# Nanobody substitutions against a bacterial helix-turn-helix regulator

The target is a bacterial helix-turn-helix transcriptional regulator: MKNNLQYIRKESRISQKKFADKIGISRPYLSRIENGKVNPSLEIAHKISLETGKTINEIFFDFAVNHSKL

The starting nanobody, numbered sequentially along its chain, is: QVQLQESGGGLVQPGGSLRLSCAASGFDFHRYPMNWVRQAPGEGREWVSSIGTTGEIKYYADSVKGRFTIARDNVKNTLYLLMDSLKSDDTAVYYCARGNFFFRDDISYFTSWGQGTQVTVSS

Here is the predicted structure of the unmutated complex.
């Protein structure tokens, strides 16, 4: 499922490694989430929301808002 | 261009209260987490508090937990810091900042800063 996580991470200038370390997941798993290859568990999605200060909807479902510049 | 302007600072006695405001313009305020940072005389800048986009996710430095409250009004594009039980150690210039919520306690990641408002707590 397409999502806005890569955009959010890159806008904040955070490497995949640092982001994954803080969330408590592997970098390869984060990469698969960012590329829409796997959906994270609700627990991981919630952790990402808490650490980015954005809602799950903003991260995973509100695609048009974050990609309006495409 | 991003503009952040703090207000509400002043001189208060220990145990007193203040409410700081930060007026934001030049960006879609509701889309960005926001932060308060302070700088005491002769010291580096210290992260104080951060708030998520909806105002529900909030974090505080241990030194202010239980005494300070961060809030935001996304209709008025304003960030707030409600400071209660003020101590002399709270004397500082307070800045609002748009920055990196993920590494919120490392202000080297912050991108936009206001000019600051002085808070002085003296007996």
């Amino acid at each position: 499922m397409k999502n806005n996580l890569q955009y959010i991470r890159k806008e904040s200038r955070i490497s995949q490694k640092k982001f994954a370390d803080k969330i408590g997941i592997s970098r390869p798993y984060l990469s698969r989430i960012e590329n829409g290859k796997v959906n994270p568990s609700l627990e991981i999605a919630h952790k990402i929301s808490l650490e980015t200060g954005k809602t799950i909807n903003e991260i995973f479902f509100d695609f048009a808002v974050n990609h309006s510049k495409l | 261009q991003v503009q952040l302007q703090e207000s509400g600072g002043g001189l208060v006695q220990p145990g007193g209260s203040l409410r700081l405001s930060c007026a934001a313009s030049g960006f879609d305020f509701h889309r960005y987490p926001m932060n308060w940072v302070r700088q005491a005389p002769g010291e580096g800048r210290e992260w104080v508090s951060s708030i998520g986009t909806t105002g529900e996710i909030k974090y505080y430095a241990d030194s202010v937990k239980g005494r300070f409250t961060i809030a935001r009004d996304n209709v008025k594009n304003t960030l707030y810091l409600l400071m209660d039980s003020l101590k002399s150690d709270d004397t500082a210039v307070y800045y609002c900042a748009r920055g990196n919520f993920f590494f919120r306690d490392d202000i080297s990641y912050f991108t936009s800063w206001g000019q600051g408002t002085q808070v002085t707590v003296s007996s």

Every structure and effect described here comes from a prediction, not a measurement.

## The CDR loops and the target's surface

How does phenylalanine in place of the binder's Tyr32 affect the favourability of binding? It is predicted to be essentially unaffected. In CDR1, Tyr32 hydrogen bonds to target Glu11, while phenylalanine, lacking the hydroxyl, only grazes that residue. The bond appears dispensable, and the starting design remains the running best.

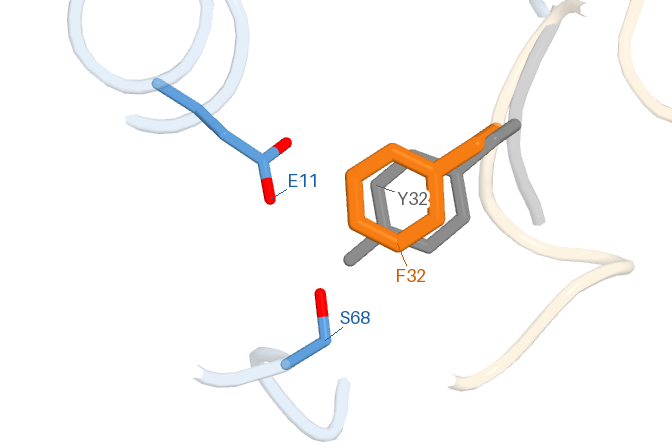
Phenylalanine (orange) in place of Tyr32 (gray), with target Glu11 and Ser68 in blue. The close-ups each come from a single predicted structure, whose polar contacts are dashed; the discussion ignores those that don't recur across predictions.

Would lysine in place of the binder's Thr53 impair recognition of the target? Yes, predicted recognition suffers badly. Thr53, in CDR2, hydrogen bonds to the backbone of target Gly53 through both its backbone and its hydroxyl, and also bonds to target Glu58. The mutant has no reliable pose. Lysine could in principle pair with glutamate, but it may be too long for this close approach.

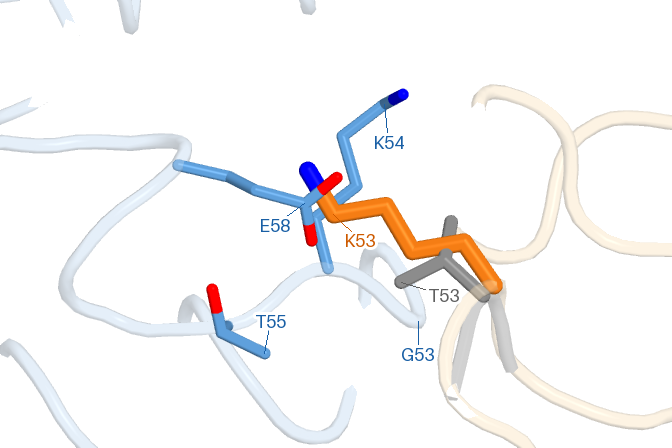
Lysine in place of Thr53, laid onto the earlier pose, with target Gly53 and Glu58.

What's the binding outcome of threonine in place of the binder's Tyr109? No meaningful shift is predicted. This CDR3 tyrosine only brushes target Lys18, and threonine makes no lasting contact. Binder Phe102 loses a backbone hydrogen bond to target Lys22, while binder Arg104 escapes that lysine's like charge, so the effects may offset each other.

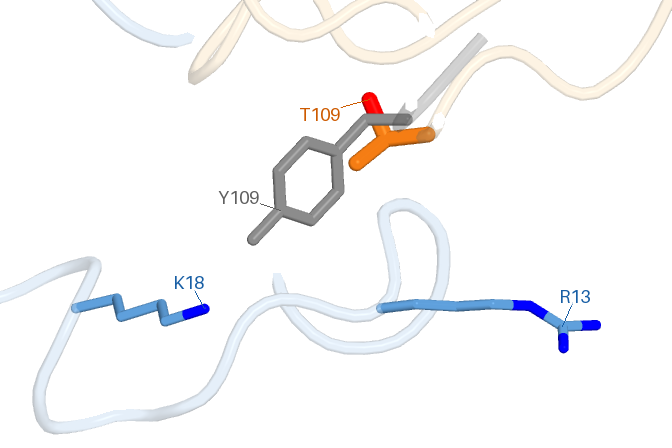
Threonine in place of Tyr109, with target Arg13 and Lys18.

Does serine in place of the binder's Arg31 enhance affinity over the running best? No, predicted affinity is comparable. This CDR1 position hydrogen bonds to target Lys54 through its backbone, which serine does too.

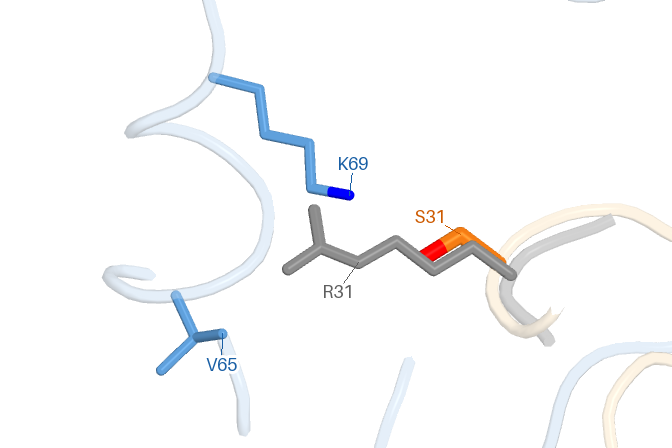
Serine in place of Arg31, with target Val65 and Lys69.

Is it true that, with isoleucine in place of Thr53, the nanobody binds less well than the running best? True, it is predicted to bind less well. Isoleucine shares threonine's branching but lacks the hydroxyl that bonds to target Gly53 and Glu58. That loss is a plausible cause, though the mutant's placement is too uncertain to confirm it.

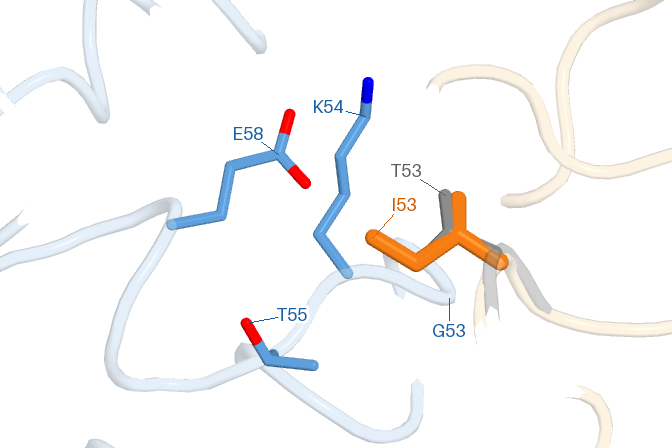
Isoleucine in place of Thr53, with target Gly53 and Glu58.

What verdict describes the predicted binding consequence of isoleucine in place of the binder's Phe101? Improvement. In CDR3, phenylalanine rests against target Glu51, Thr52 and Gly53, and isoleucine keeps the latter two. New packing appears nearby, with binder Asn100 against target Ser12, binder Phe103 against target Lys22, and binder Tyr109 against target Ile14. The smaller side chain may let the loop settle closer. Ile101 is carried forward.

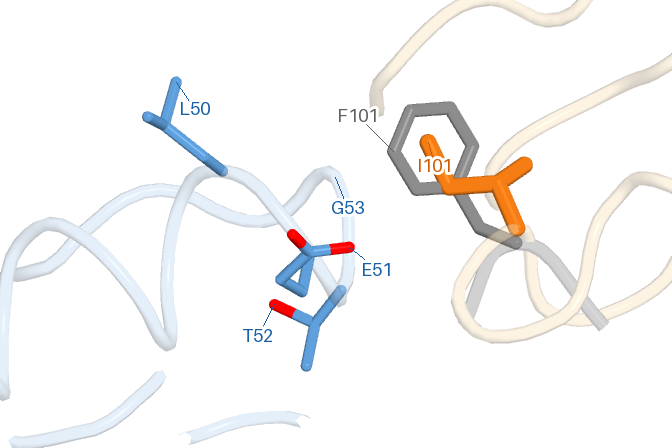
Isoleucine in place of Phe101, with target Glu51, Thr52 and Gly53.

## Around the target's Gly53 loop

How does tyrosine in place of the binder's Thr54 affect the favourability of binding? It goes down sharply in the prediction. This CDR2 threonine makes only glancing contact with target Thr55, yet the mutant cannot be placed with confidence. The contacts don't explain the drop, although a large ring might crowd the neighbouring binder Thr53.

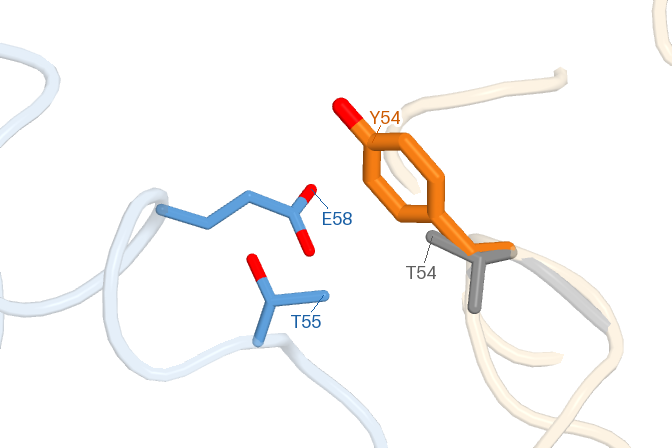
Tyrosine in place of Thr54, with target Thr55 and Glu58.

Would valine in place of the binder's Pro33 impair recognition? No, predicted recognition improves greatly. Both residues sit against target Gly53 from CDR1, but with valine the pose shifts. Binder Asn100 trades a hydrogen bond to the backbone of target Ser12 for one to its side chain, packs against target Glu11, and bonds through its own backbone to target Lys54. Binder Ile57 and Ile101 lose touch with target Gly53.

Proline's ring restricts the backbone, so removing it may allow a better seating while valine still fits the space. Val33 joins Ile101 in the running best.

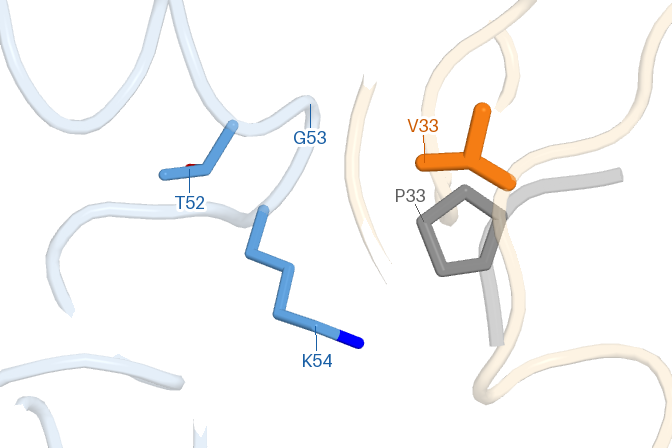
Valine in place of Pro33, with target Thr52, Gly53 and Lys54.

What's the binding outcome of tyrosine in place of the binder's Val33? A large predicted reduction. Valine lies against target Gly53, whereas the mutant finds no convincing pose. Glycine has no side chain, so packing there means approaching the target's backbone, probably too closely for an aromatic ring.

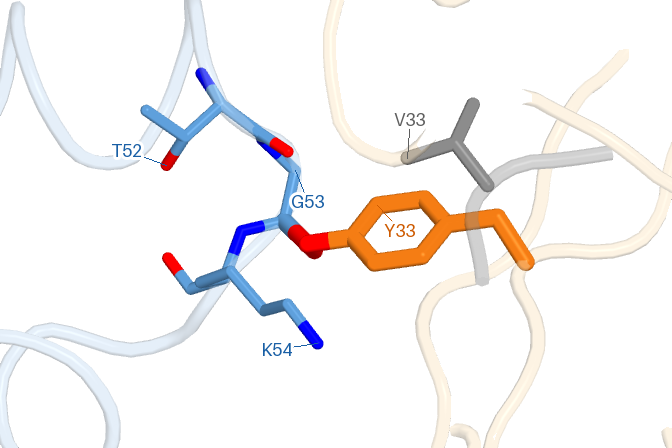
Tyrosine in place of Val33, with target Thr52, Gly53 and Lys54.

## Where CDR3 and CDR1 meet the target

Does tryptophan in place of the binder's Asn100 enhance affinity over the running best? No, predicted affinity is greatly diminished. Asparagine nestles against target Glu11 and Ser12 and hydrogen bonds to target Ser12 and Lys54. Tryptophan yields no dependable arrangement, suggesting that this polar spot cannot hold its bulk.

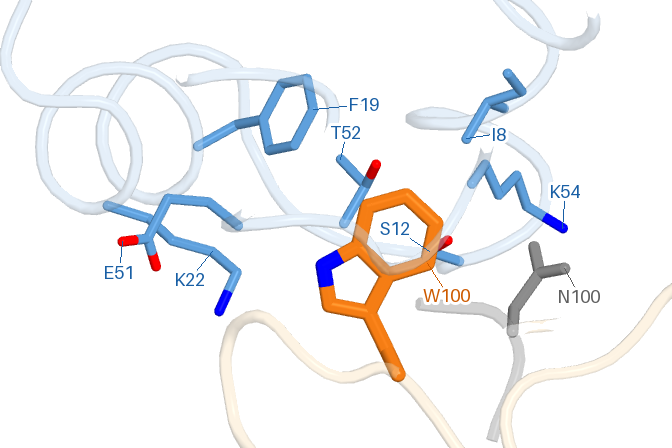
Tryptophan in place of Asn100, laid onto the earlier pose, with target Ile8, Ser12 and Lys54.

Is it true that, with tyrosine in place of Ile101, the nanobody no longer binds as well? True, it is predicted to bind far less well. In the shifted pose, isoleucine tucks against target Ser12, Phe19 and Thr52, while the mutant's position is unresolved. As with the original phenylalanine, a rigid ring seems to fit less well than a compact aliphatic group.

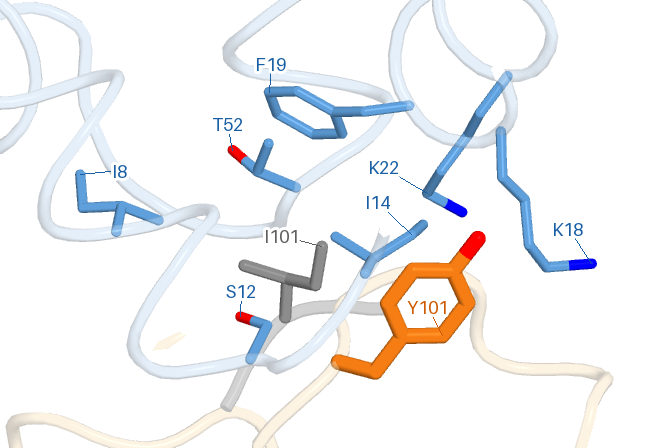
Tyrosine in place of Ile101, laid onto the earlier pose, with target Ser12, Phe19 and Thr52.

What is the predicted binding consequence of isoleucine in place of the binder's Val33? Decline, and a steep one. Isoleucine adds just one carbon, yet valine's packing against target Gly53 gives way to an uncertain pose. The size limit here appears very tight.

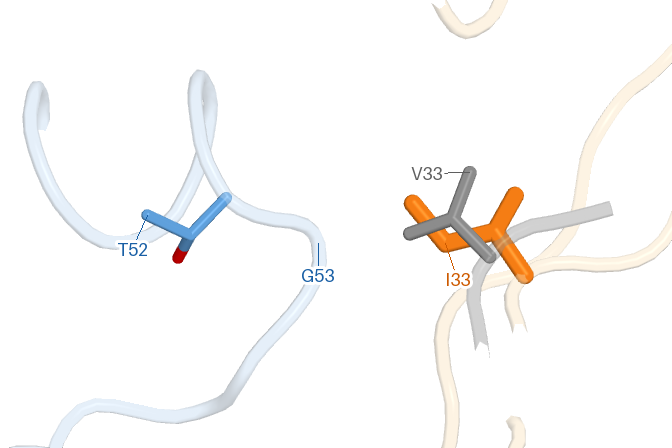
Isoleucine in place of Val33, with target Thr52 and Gly53.

How does histidine in place of the binder's Phe102 affect the favourability of binding? It is predicted to fall a long way. Phenylalanine covers target Glu51, Thr52 and Gly53, while its backbone bonds to target Lys22 and Thr52. Histidine keeps only the backbone bond to Thr52.

Elsewhere, binder Thr53 loses its side-chain bond to target Gly53, and binder Phe103 moves from target Ser12 to Phe19. New contacts from binder Tyr59 to target Gly53 and binder Ile101 to target Ile14 do not compensate. The smaller, more polar ring seems unable to replace phenylalanine's broad packing.

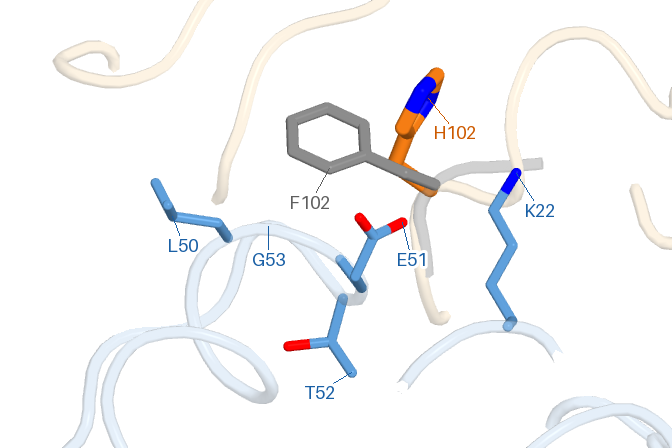
Histidine in place of Phe102, with target Lys22, Glu51, Thr52 and Gly53.

Would serine in place of the binder's Gly99 impair recognition? No, recognition is predicted to improve. Neither residue holds a steady contact with the target, but binder Thr53 gains packing against target Lys54, and binder Ile101 against target Lys22. Serine is less flexible than glycine and may help indirectly by steadying CDR3. Ser99 is carried forward with Val33 and Ile101.

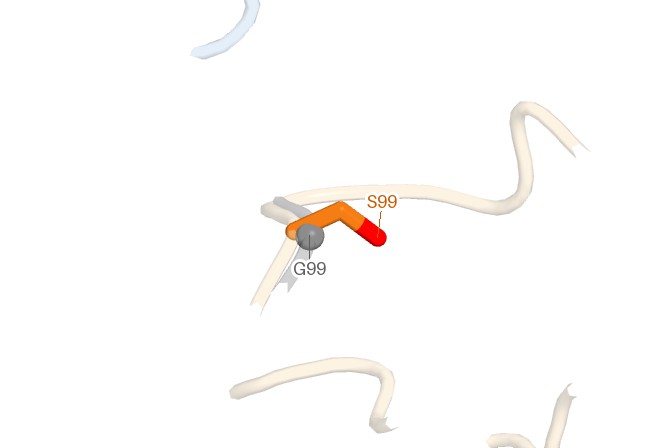
Serine in place of Gly99, with no target residue close enough to draw.

What's the binding outcome of aspartate in place of the binder's Asn100? No meaningful shift is expected. Asparagine's side chain now hydrogen bonds to target Ser12, Lys54 and the backbone of Ile8. Aspartate drops those bonds, and binder Ile101 loses contact with target Lys22. Packing against target Glu11 and Ser12 survives, as does the backbone bond to target Lys54, so fit may matter more than the side-chain bonds. Asn100 stays.

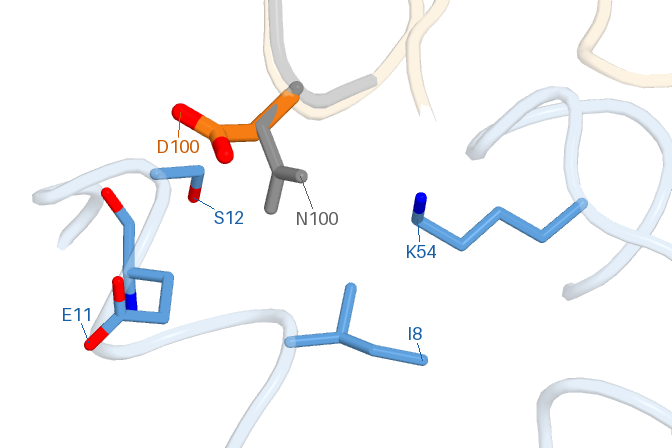
Aspartate in place of Asn100, with target Ile8, Glu11, Ser12 and Lys54.

## CDR2 along target Leu50 to Glu58

Does glutamine in place of the binder's Thr53 enhance affinity over the running best? No, predicted affinity is diminished. Glutamine touches target Gly53 and bonds to the backbone of target Thr52, but gives up threonine's bonds to target Gly53 and Glu58. Binder Arg31, Val33 and Asn100 lose contacts too. Taken with lysine and isoleucine, this suggests that the site prefers a hydroxyl on a short side chain.

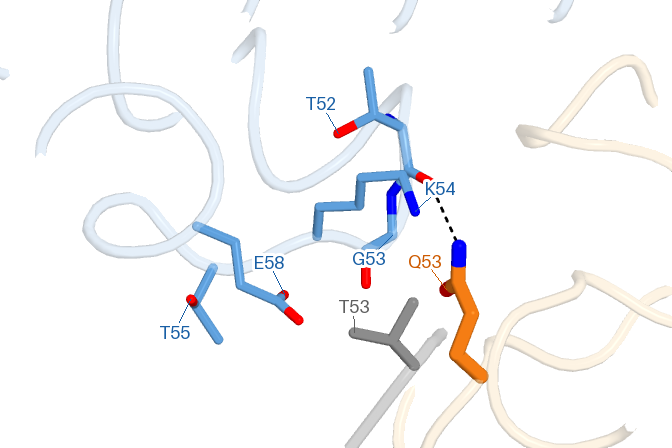
Glutamine in place of Thr53, with target Thr52, Gly53 and Glu58.

Is it true that, with arginine in place of Ile57, the nanobody binds less well? True, predicted binding is weaker. Both side chains lean on target Leu50, but with arginine, binder Tyr59 loses its hydrogen bond to that leucine's backbone. A long, charged residue may suit this nonpolar contact poorly and disturb its neighbour.

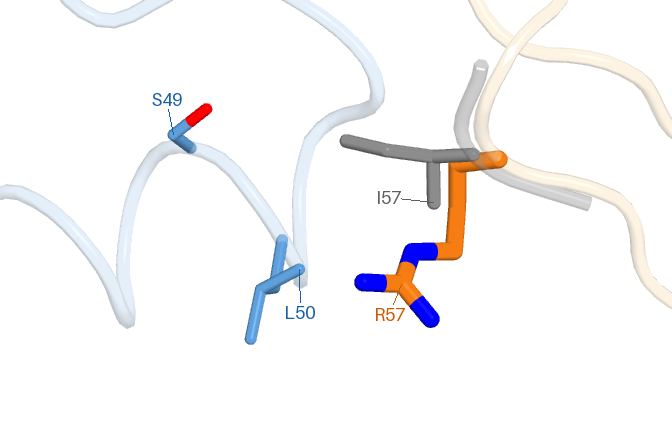
Arginine in place of Ile57, with target Ser49 and Leu50.

## CDR3 beside target Ser12

Which word sums up the predicted binding consequence of serine in place of the binder's Asn100? None. Like aspartate, serine loses asparagine's side-chain hydrogen bonds but keeps the packing against target Glu11 and Ser12 and the backbone bond to target Lys54. Binder Ile101 and Tyr109 release target Lys22 and Lys18, respectively, at little apparent cost. The running best is unchanged.

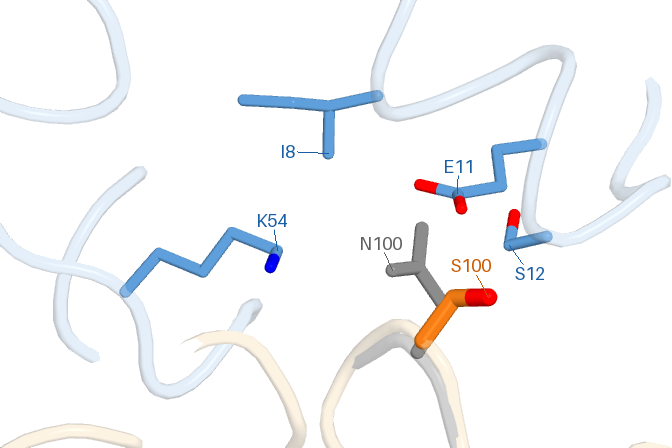
Serine in place of Asn100, with target Ile8, Glu11, Ser12 and Lys54.

How does tryptophan in place of the binder's Ile101 affect the favourability of binding? It drops steeply in the prediction. Isoleucine fits among target Ser12, Phe19, Lys22 and Thr52, while tryptophan leaves the complex without a trustworthy pose. Its double ring probably overfills the space, in line with the other aromatics at this position.

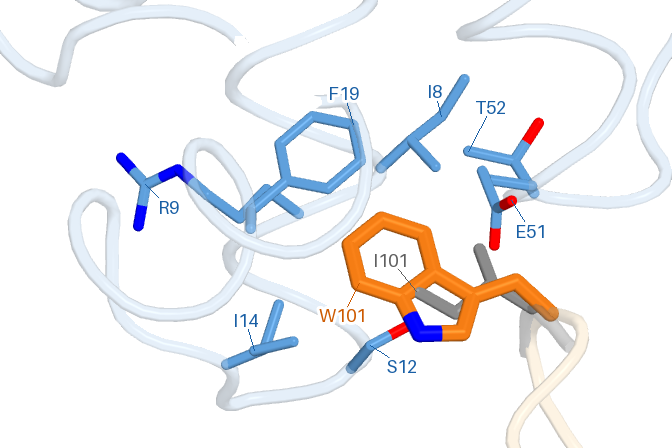
Tryptophan in place of Ile101, with target Ser12, Phe19 and Thr52.

## The whole interface

The best design overall carries Val33, Ser99 and Ile101, and is predicted to bind far better than the start, in a confidently modelled complex: QVQLQESGGGLVQPGGSLRLSCAASGFDFHRYVMNWVRQAPGEGREWVSSIGTTGEIKYYADSVKGRFTIARDNVKNTLYLLMDSLKSDDTAVYYCARSNIFFRDDISYFTSWGQGTQVTVSS

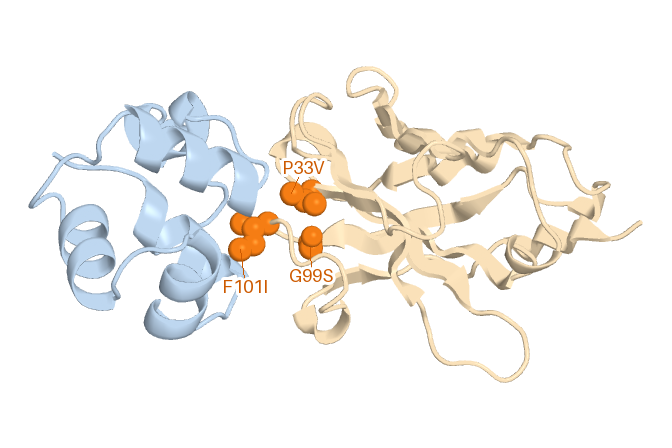
The whole complex, with the target pale blue, the binder pale orange and side chains that differ from the start as orange spheres.

The predictions favor a binder that fits closely around target Gly53, using valine at binder position 33, threonine's short reach and hydroxyl at 53, and phenylalanine's nonpolar ring at 102. They also favor isoleucine at 101 against target Phe19, isoleucine at 57 against target Leu50, and serine over glycine at 99, probably for loop support.

Binder position 100 accepts asparagine, aspartate or serine, all small and polar, and positions 31, 32 and 109 tolerate the substitutions tried. The predictions argue against anything larger than valine at 33, aromatic bulk at 54, 100 or 101, histidine at 102, arginine at 57, and trading Thr53 for a longer or nonpolar side chain.